Student: How does a binder grip a helical surface where leucines and valines lie among charged side chains? It has to cover the greasy patches while giving the charges suitable partners. That is the problem posed by the His-Xaa-Ser system protein HxsD from Enterobacterales.

The target sequence is: MAMCERMFKKDVYSEWVIRNSLYWMTSLTQWKLCEDISSWTISFENDSPECLYEFERLLNDYTLREKLQHKTGALRDSIVHKVLRSVDERLS

The starting minibinder, 67 residues long, is: SKEEEKERIAREAERAADKGLEKFYEALDEGKSEKEAEEVFKKAVEEYFKESPDPEARKAYEKYAKN

Co-folded model of the target and the binder:
Amino acid sequence: MAMCERMFKKDVYSEWVIRNSLYWMTSLTQWKLCEDISSWTISFENDSPECLYEFERLLNDYTLREKLQHKTGALRDSIVHKVLRSVDERLS
Amino acid sequence: SKEEEKERIAREAERAADKGLEKFYEALDEGKSEKEAEEVFKKAVEEYFKESPDPEARKAYEKYAKN
């Protein structure tokens, strides 16, 4: 009945992006996730335009977060590393 | 001891960085650019250290904040 399946390529969307986006969809609709060799296949029980739009918004948001993960790791490490280096220089 | 002070300051720096990242992602959620979010990160870290009760952590940060 509600067999509207949507396919997302794994080389575009990682498992991390897909699962984080689906987490927030749980409050809006039931969903199923199937994994093939090259794709994610997702079906929503409620495939209204509002639900599909929200899922696309979440995909874009988490894709951006994933792309920035190396930068945020570098930001974190930079602060911690520089502060500890300052301490080592002062205490030595 | 010097080892205890170093470990305490390390924990404070980690907390500051975590707070900064929290604000970074909040800025992105608000629609700010990546560049704006990075500035938000830097300011949040600076504010964290200014409010820190640990004077040695504040001194360590101030020494490196200029770089």
């Amino acid at each position: 009945m509600a067999m509207c399946e949507r396919m997302f390529k794994k080389d575009v969307y990682s498992e991390w992006v897909i699962r984080n986006s689906l987490y927030w969809m749980t409050s809006l609709t039931q969903w199923k996730l199937c994994e093939d060799i090259s794709s994610w296949t997702i079906s929503f029980e409620n495939d209204s335009p509002e639900c599909l739009y929200e899922f696309e918004r979440l995909l874009n948001d988490y894709t951006l977060r994933e792309k920035l993960q190396h930068k945020t790791g570098a930001l974190r490490d930079s602060i911690v590393h520089k502060v500890l280096r300052s301490v080592d220089e002062r205490l030595s | 001891s010097k080892e205890e002070e170093k470990e305490r300051i390390a924990r404070e720096a980690e907390r500051a960085a975590d707070k900064g990242l929290e604000k970074f992602y909040e800025a992105l959620d608000e629609g700010k650019s990546e560049k704006e979010a990075e500035e938000v990160f830097k300011k949040a870290v600076e504010e964290y250290f200014k409010e820190s009760p640990d004077p040695e952590a504040r001194k360590a940060y101030e020494k490196y904040a200029k770089n």

Tutor: The binder meets that surface with three helices. Every structure and outcome here is a computed prediction, untested by experiment. Each candidate carries mutations in the binder and is compared with the working design, the best one so far.

Student: What is the expected effect of E38D on binding?

Tutor: Essentially none is expected, so Glu38 stays. The shorter aspartate on helix 2 keeps the salt bridge to target Lys71 but loses contact with target Leu75. Binder Leu21 picks up that leucine, which may compensate.

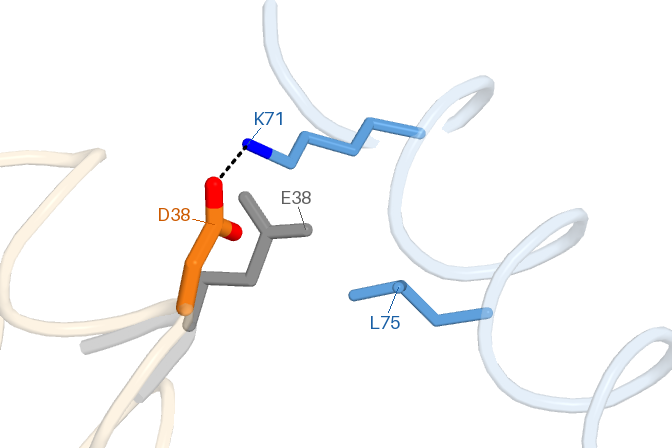
E38D beside target Lys71 and Leu75, with the old side chain gray, the new one orange and target residues blue. Each close-up shows one of several predicted models, with close polar atoms joined by dashes; the description keeps to bonds found in a majority of the models.

Student: Is I9K with N67Q better, worse or a tie?

Tutor: Worse, by prediction. Ile9 on the binder's first helix rests against target Val87, while loop residue Asn67 only grazes target Lys82. The candidate has no reliable pose. Placing a charge against valine is a plausible cost, though the mutations aren't separated.

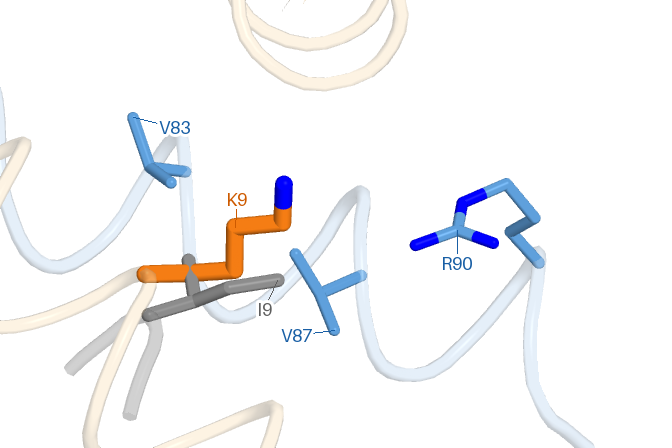
I9K with target Val83, Val87 and Arg90.

Student: Does A60L with Y61I gain or lose affinity?

Tutor: It is predicted to lose affinity. On helix 3, the backbone of Ala60 hydrogen-bonds to target Ser86, and Tyr61 covers target Val83. The new arrangement is uncertain, but enlarging one side chain while removing its neighbour's ring may spoil the fit.

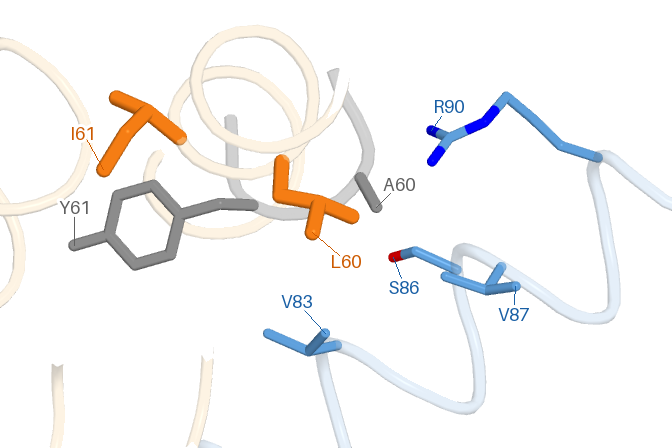
A60L and Y61I with target Val83, Ser86, Val87 and Arg90.

Student: Is E34L with F41D a gain or a loss?

Tutor: Seemingly a large loss in the model. On helix 2, Glu34 touches target Leu68 and pairs with Lys71, while binder Phe41 covers target Leu75 and Ile79. No dependable pose emerges. The pair removes a charge partner and puts a carboxylate on a greasy patch, and either could hurt.

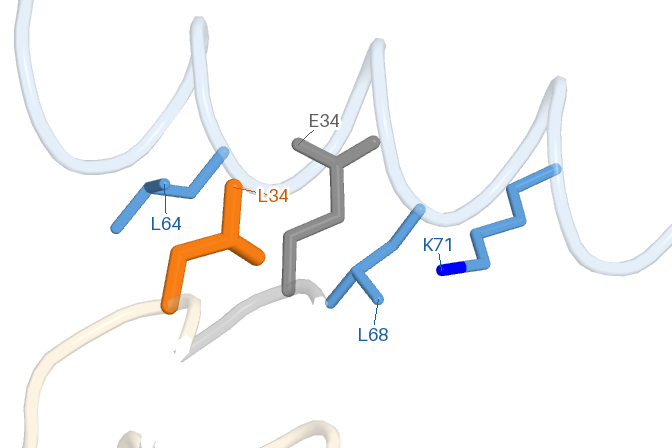
E34L with target Leu64, Leu68 and Lys71.

Student: What should K6Y with L28E do?

Tutor: It is expected to diminish binding. Near opposite ends of helix 1, Lys6 lies on target Val87 and pairs with Asp88, and Leu28 meets target Leu68. Without a trustworthy pose, I can only infer costs from losing a salt bridge and offering an acid to leucine.

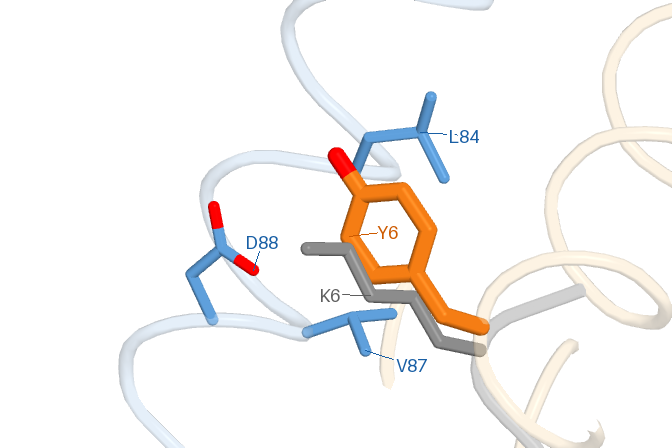
K6Y with target Leu84, Val87 and Asp88.

Student: How would you tag E5Y with D29E: better, worse or tie?

Tutor: A predicted tie, so neither is kept. On helix 1, Tyr5 trades a salt bridge to target Arg90 for a hydrogen bond, and adds packing on target Val87 and Leu91. However, binder Lys2 lets go of Leu91, and Glu29 lacks the bridge Asp29 makes to target Arg65. Gains and losses may cancel.

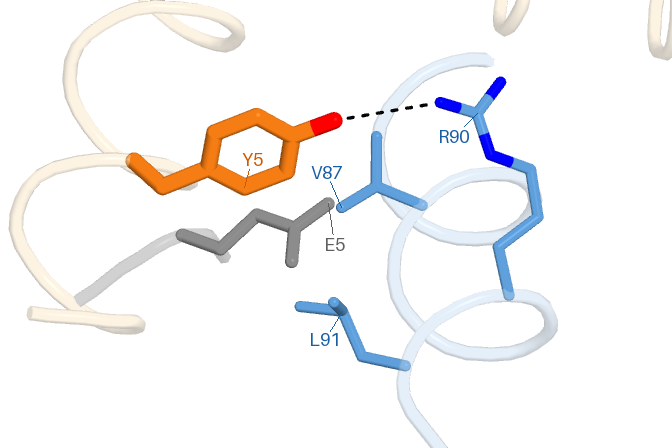
E5Y with target Val87, Arg90 and Leu91.

Student: Does affinity rise or fall with E5Q and K6E?

Tutor: Predicted affinity falls. Binder Glu5 and Lys6 pair with target Arg90 and Asp88, respectively. The candidate can't be placed with confidence, but neutralizing one charge and reversing the other probably undermines that match.

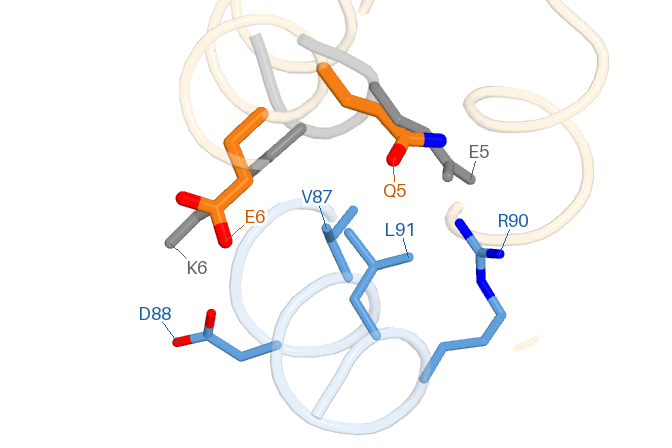
K6E and E5Q with target Val87, Asp88, Arg90 and Leu91.

Student: Gain or loss for E14W with L28Y?

Tutor: A computed loss. On helix 1, Glu14 lies against target Val80 and Leu28 against target Leu68. Large rings may fit poorly there, though there is no reliable pose to show whether either is responsible.

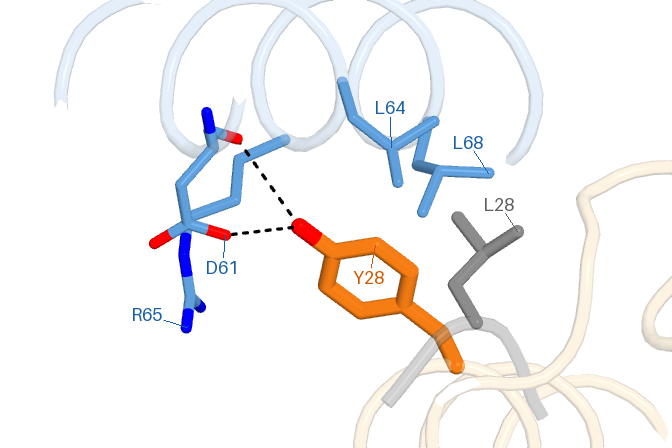
L28Y with target Asp61, Leu64, Arg65 and Leu68.

Student: What effect is expected from K2S?

Tutor: Next to none is predicted, and Lys2 stays. At the binder's tip, lysine touches target Leu91 and hydrogen-bonds to its backbone. Serine hardly reaches it, and binder Lys6 also slips off target Val87, so these contacts appear dispensable.

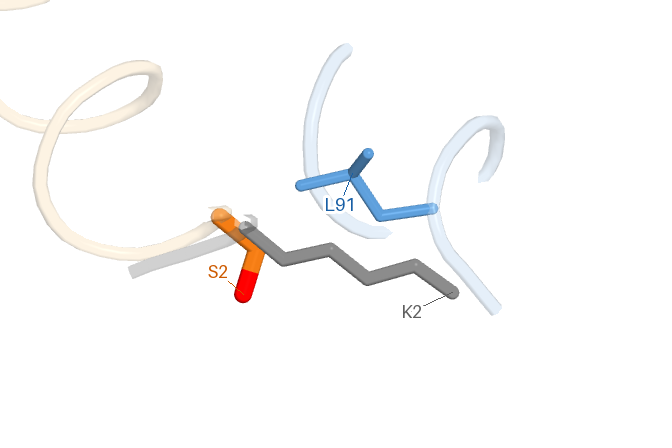
K2S with target Leu91.

Student: Better, worse or tie for F41Y?

Tutor: A tie in the model, so Phe41 stays. Tyrosine still covers target Leu75 and adds a hydrogen bond to its backbone, but yields target Ile79 to binder Tyr61. Binder Leu21 and Phe24 lose contact with target Arg76 and Leu68, respectively. The hydroxyl seems to redistribute contacts without net benefit.

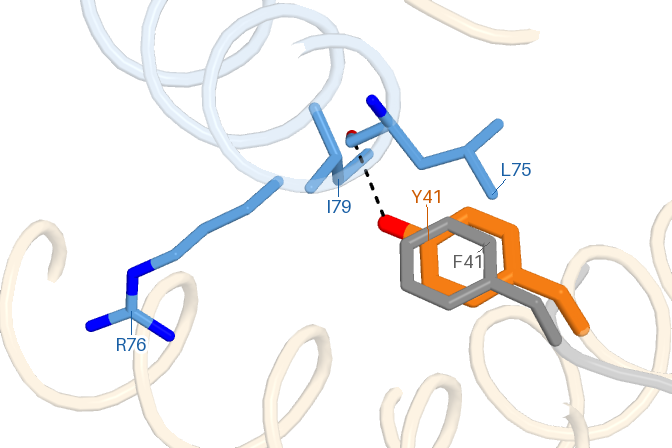
F41Y with target Leu75, Arg76 and Ile79.

Student: Does A17I with D18A lose or gain affinity?

Tutor: It loses modelled affinity. Both helix 1 residues meet target Arg76, Ala17 through packing and Asp18 through a salt bridge. The candidate's pose is unresolved. Isoleucine may crowd the arginine, and alanine cannot balance its charge.

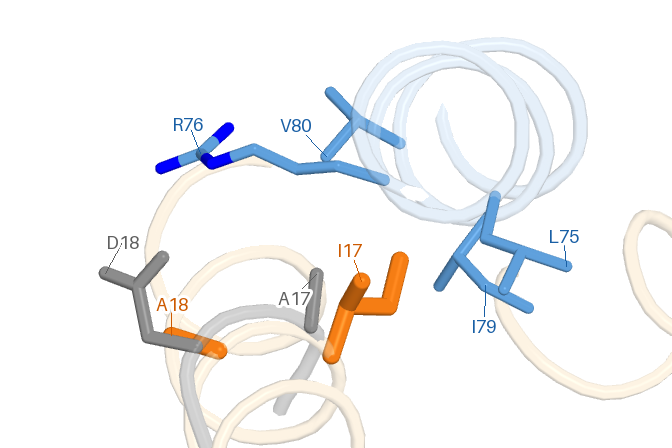
A17I and D18A laid onto the earlier design's pose, with target Leu75, Arg76, Ile79 and Val80.

Student: Would you call K6R with Y48F a gain or a loss?

Tutor: A predicted gain, and it becomes the working design. Arg6 keeps lysine's contacts with target Val87 and Asp88, including the salt bridge, and also reaches target Leu84. That extra reach may help. Position 48 on helix 2 has no consistent target contact as either residue, but could act through the binder's fold, so the credit can't be assigned.

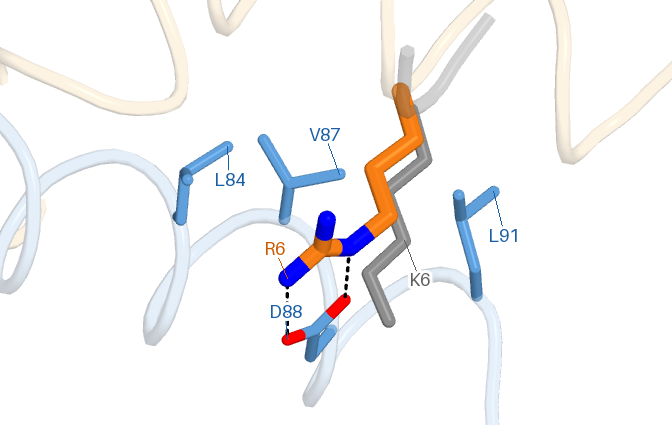
K6R with target Leu84, Val87, Asp88 and Leu91.

Student: What do you expect from K2S with R6Y?

Tutor: Binding is expected to weaken. Binder Lys2 holds target Leu91, and Arg6 spans target Leu84, Val87 and Asp88. No convincing pose emerges after the change. Since K2S alone is about neutral in the starting design, suspicion falls on tyrosine, which cannot form the salt bridge.

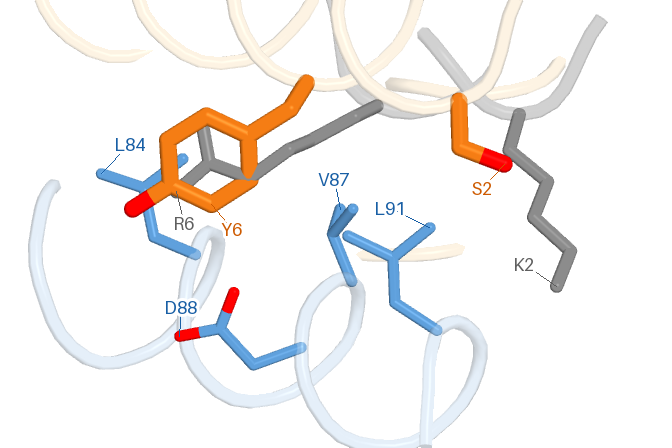
R6Y and K2S with target Leu84, Val87, Asp88 and Leu91.

Student: Which tag fits A60Q with Y64F?

Tutor: Worse, as computed. On helix 3, Gln60 hydrogen-bonds to target Ser86, as alanine's backbone does, and packs against Ser86 and Val87. Binder Phe64 keeps target Lys82 and gains Val83, but loses tyrosine's contacts with target Arg85 and Ser86, including a hydrogen bond to the arginine. Binder Lys63 also loses its bridge to target Glu89. The polar losses may outweigh the new packing.

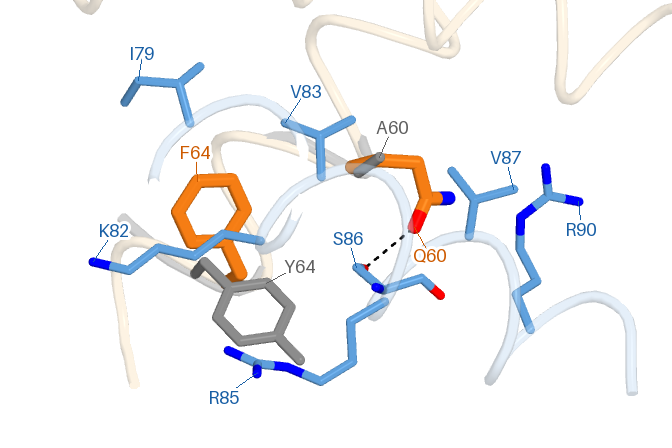
Y64F and A60Q with target Ile79, Lys82, Val83, Arg85, Ser86, Val87 and Arg90.

Student: Does F24E gain or lose affinity?

Tutor: It is predicted to lose a great deal. From helix 1, Phe24 spreads across target Leu68, Lys71, Thr72 and Leu75. Glutamate yields no reliable pose. Even with a lysine nearby, it is probably costly to strip water from a carboxylate between two leucines, and the ring's broad surface is gone.

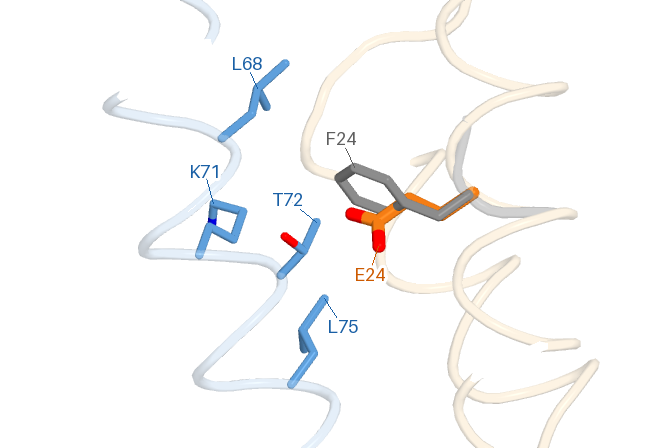
F24E laid onto the earlier design's pose, with target Leu68, Lys71, Thr72 and Leu75.

Student: Is L28K with D29R a gain or a loss?

Tutor: Seemingly a large gain in predicted binding, making this the working design. Lys28 keeps leucine's contact with target Leu68 and adds Leu64, presumably through its long hydrocarbon stem. Binder Asp29 has no steady partner by this stage, whereas Arg29 pairs with target Asp61, despite lying near the like charge of target Arg65.

That target arginine gains a salt bridge from binder Glu22 and packing from Tyr25, and binder Leu21 reaches target Leu75. This end of helix 1 appears to seat more fully, though neither mutation is isolated.

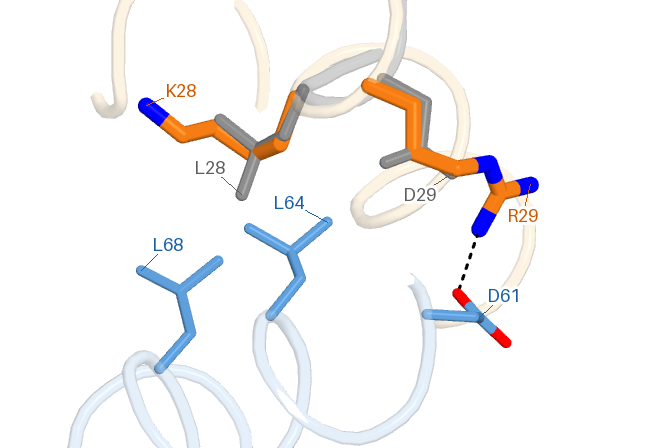
L28K and D29R, the old binder laid onto the new pose, with target Asp61, Leu64 and Leu68.

Student: What is the expected effect of A17M with E34H?

Tutor: It is expected to diminish binding sharply. Binder Ala17 sits against target Arg76, while Glu34 now only brushes target Leu68 and Lys71. The new pose is uncertain. Crowding at position 17 would also fit the isoleucine candidate, but both carry a second mutation.

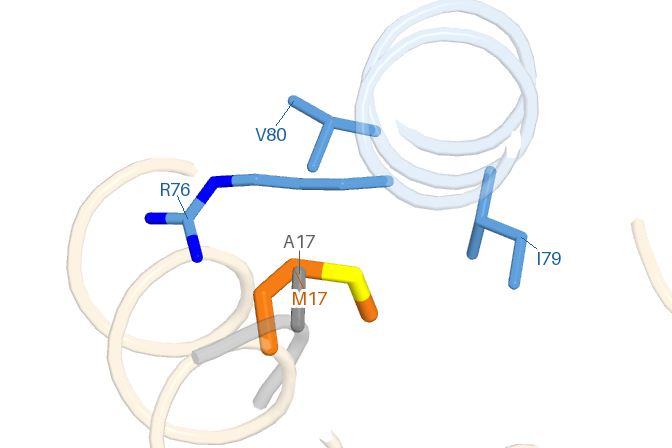
A17M with target Arg76, Ile79 and Val80.

Student: Is L21S better, worse or a tie?

Tutor: Better, by prediction, and it becomes the working design. In helix 1, Leu21 lies against target Thr72, Leu75 and Arg76, whereas serine merely skims Thr72 and Arg76. Binder Phe24 gains packing on target Leu68 and Lys71, but binder Glu14, Tyr25 and Glu56 give up some contact with target Arg76, Leu68 and Arg90, respectively. A smaller neighbour may let the ring settle, although the contacts don't clearly explain the improvement.

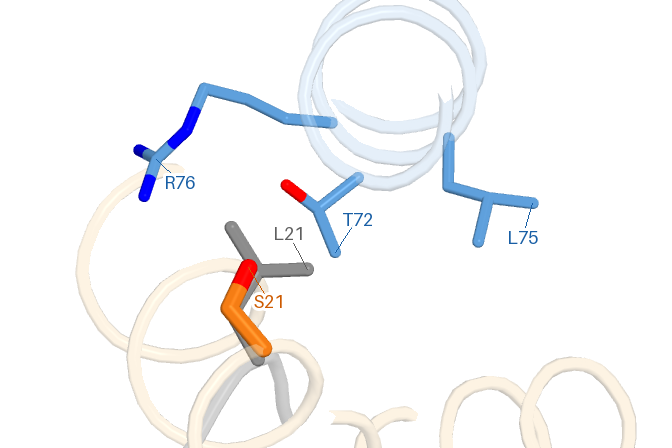
L21S with target Thr72, Leu75 and Arg76.

Student: Does V45N with E56D gain or lose affinity?

Tutor: Neither, in the model, so they aren't kept. On helix 2, Asn45 scarcely reaches target Ile79, which valine covers. On helix 3, Asp56 still touches target Arg90 but loses the salt bridge. New packing of binder Tyr61 on Ile79 and binder Ala65 on target Lys82 may compensate.

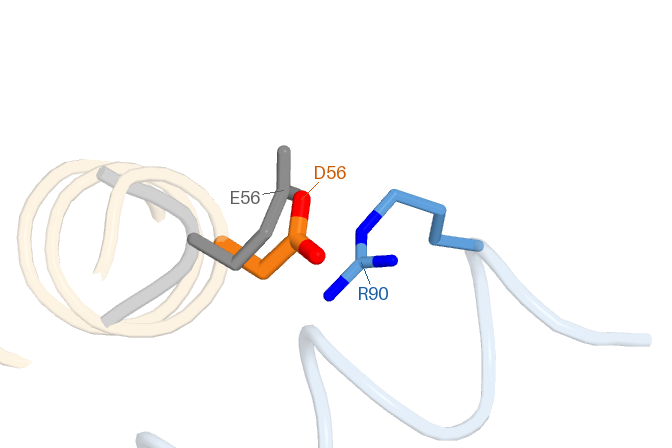
E56D with target Arg90.

Student: Which design is best overall?

Tutor: The one carrying K6R, L21S, L28K, D29R and Y48F. It is predicted to bind far better than the start, with a confidently modelled interface.

Its sequence is: SKEEERERIAREAERAADKGSEKFYEAKREGKSEKEAEEVFKKAVEEFFKESPDPEARKAYEKYAKN

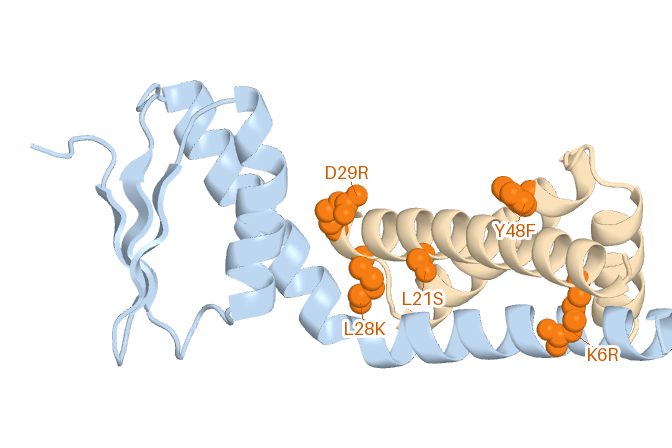
The final complex, target pale blue and binder pale orange, with side chains that differ from the start as orange spheres.

Student: So what does this target want from a binder?

Tutor: The predictions favor aromatic rings over its hydrophobic middle: binder Phe24 across the target's stretch from Leu68 to Leu75, and Phe41 on target Leu75 and Ile79, with tyrosine tolerated at 41. They also favor a small serine over leucine at binder position 21 and, less certainly, alanine at 17 and a nonpolar residue at 9.

Toward the ends, they favor long, positive side chains that can pack against leucines or reach acids. Binder Arg6 meets target Leu84 and Asp88, while binder Lys28 and Arg29 together meet target Leu64, Leu68 and Asp61. Binder acids at 14, 18, 22 and 38 answer the target's positive charges in between, and positions 2, 38, 45 and 56 accept some change.

The clearest thing to avoid is an acid in place of Phe24. Paired mutations also caution against an acid at 41, bulk at 17 and losing the positive charge at 6.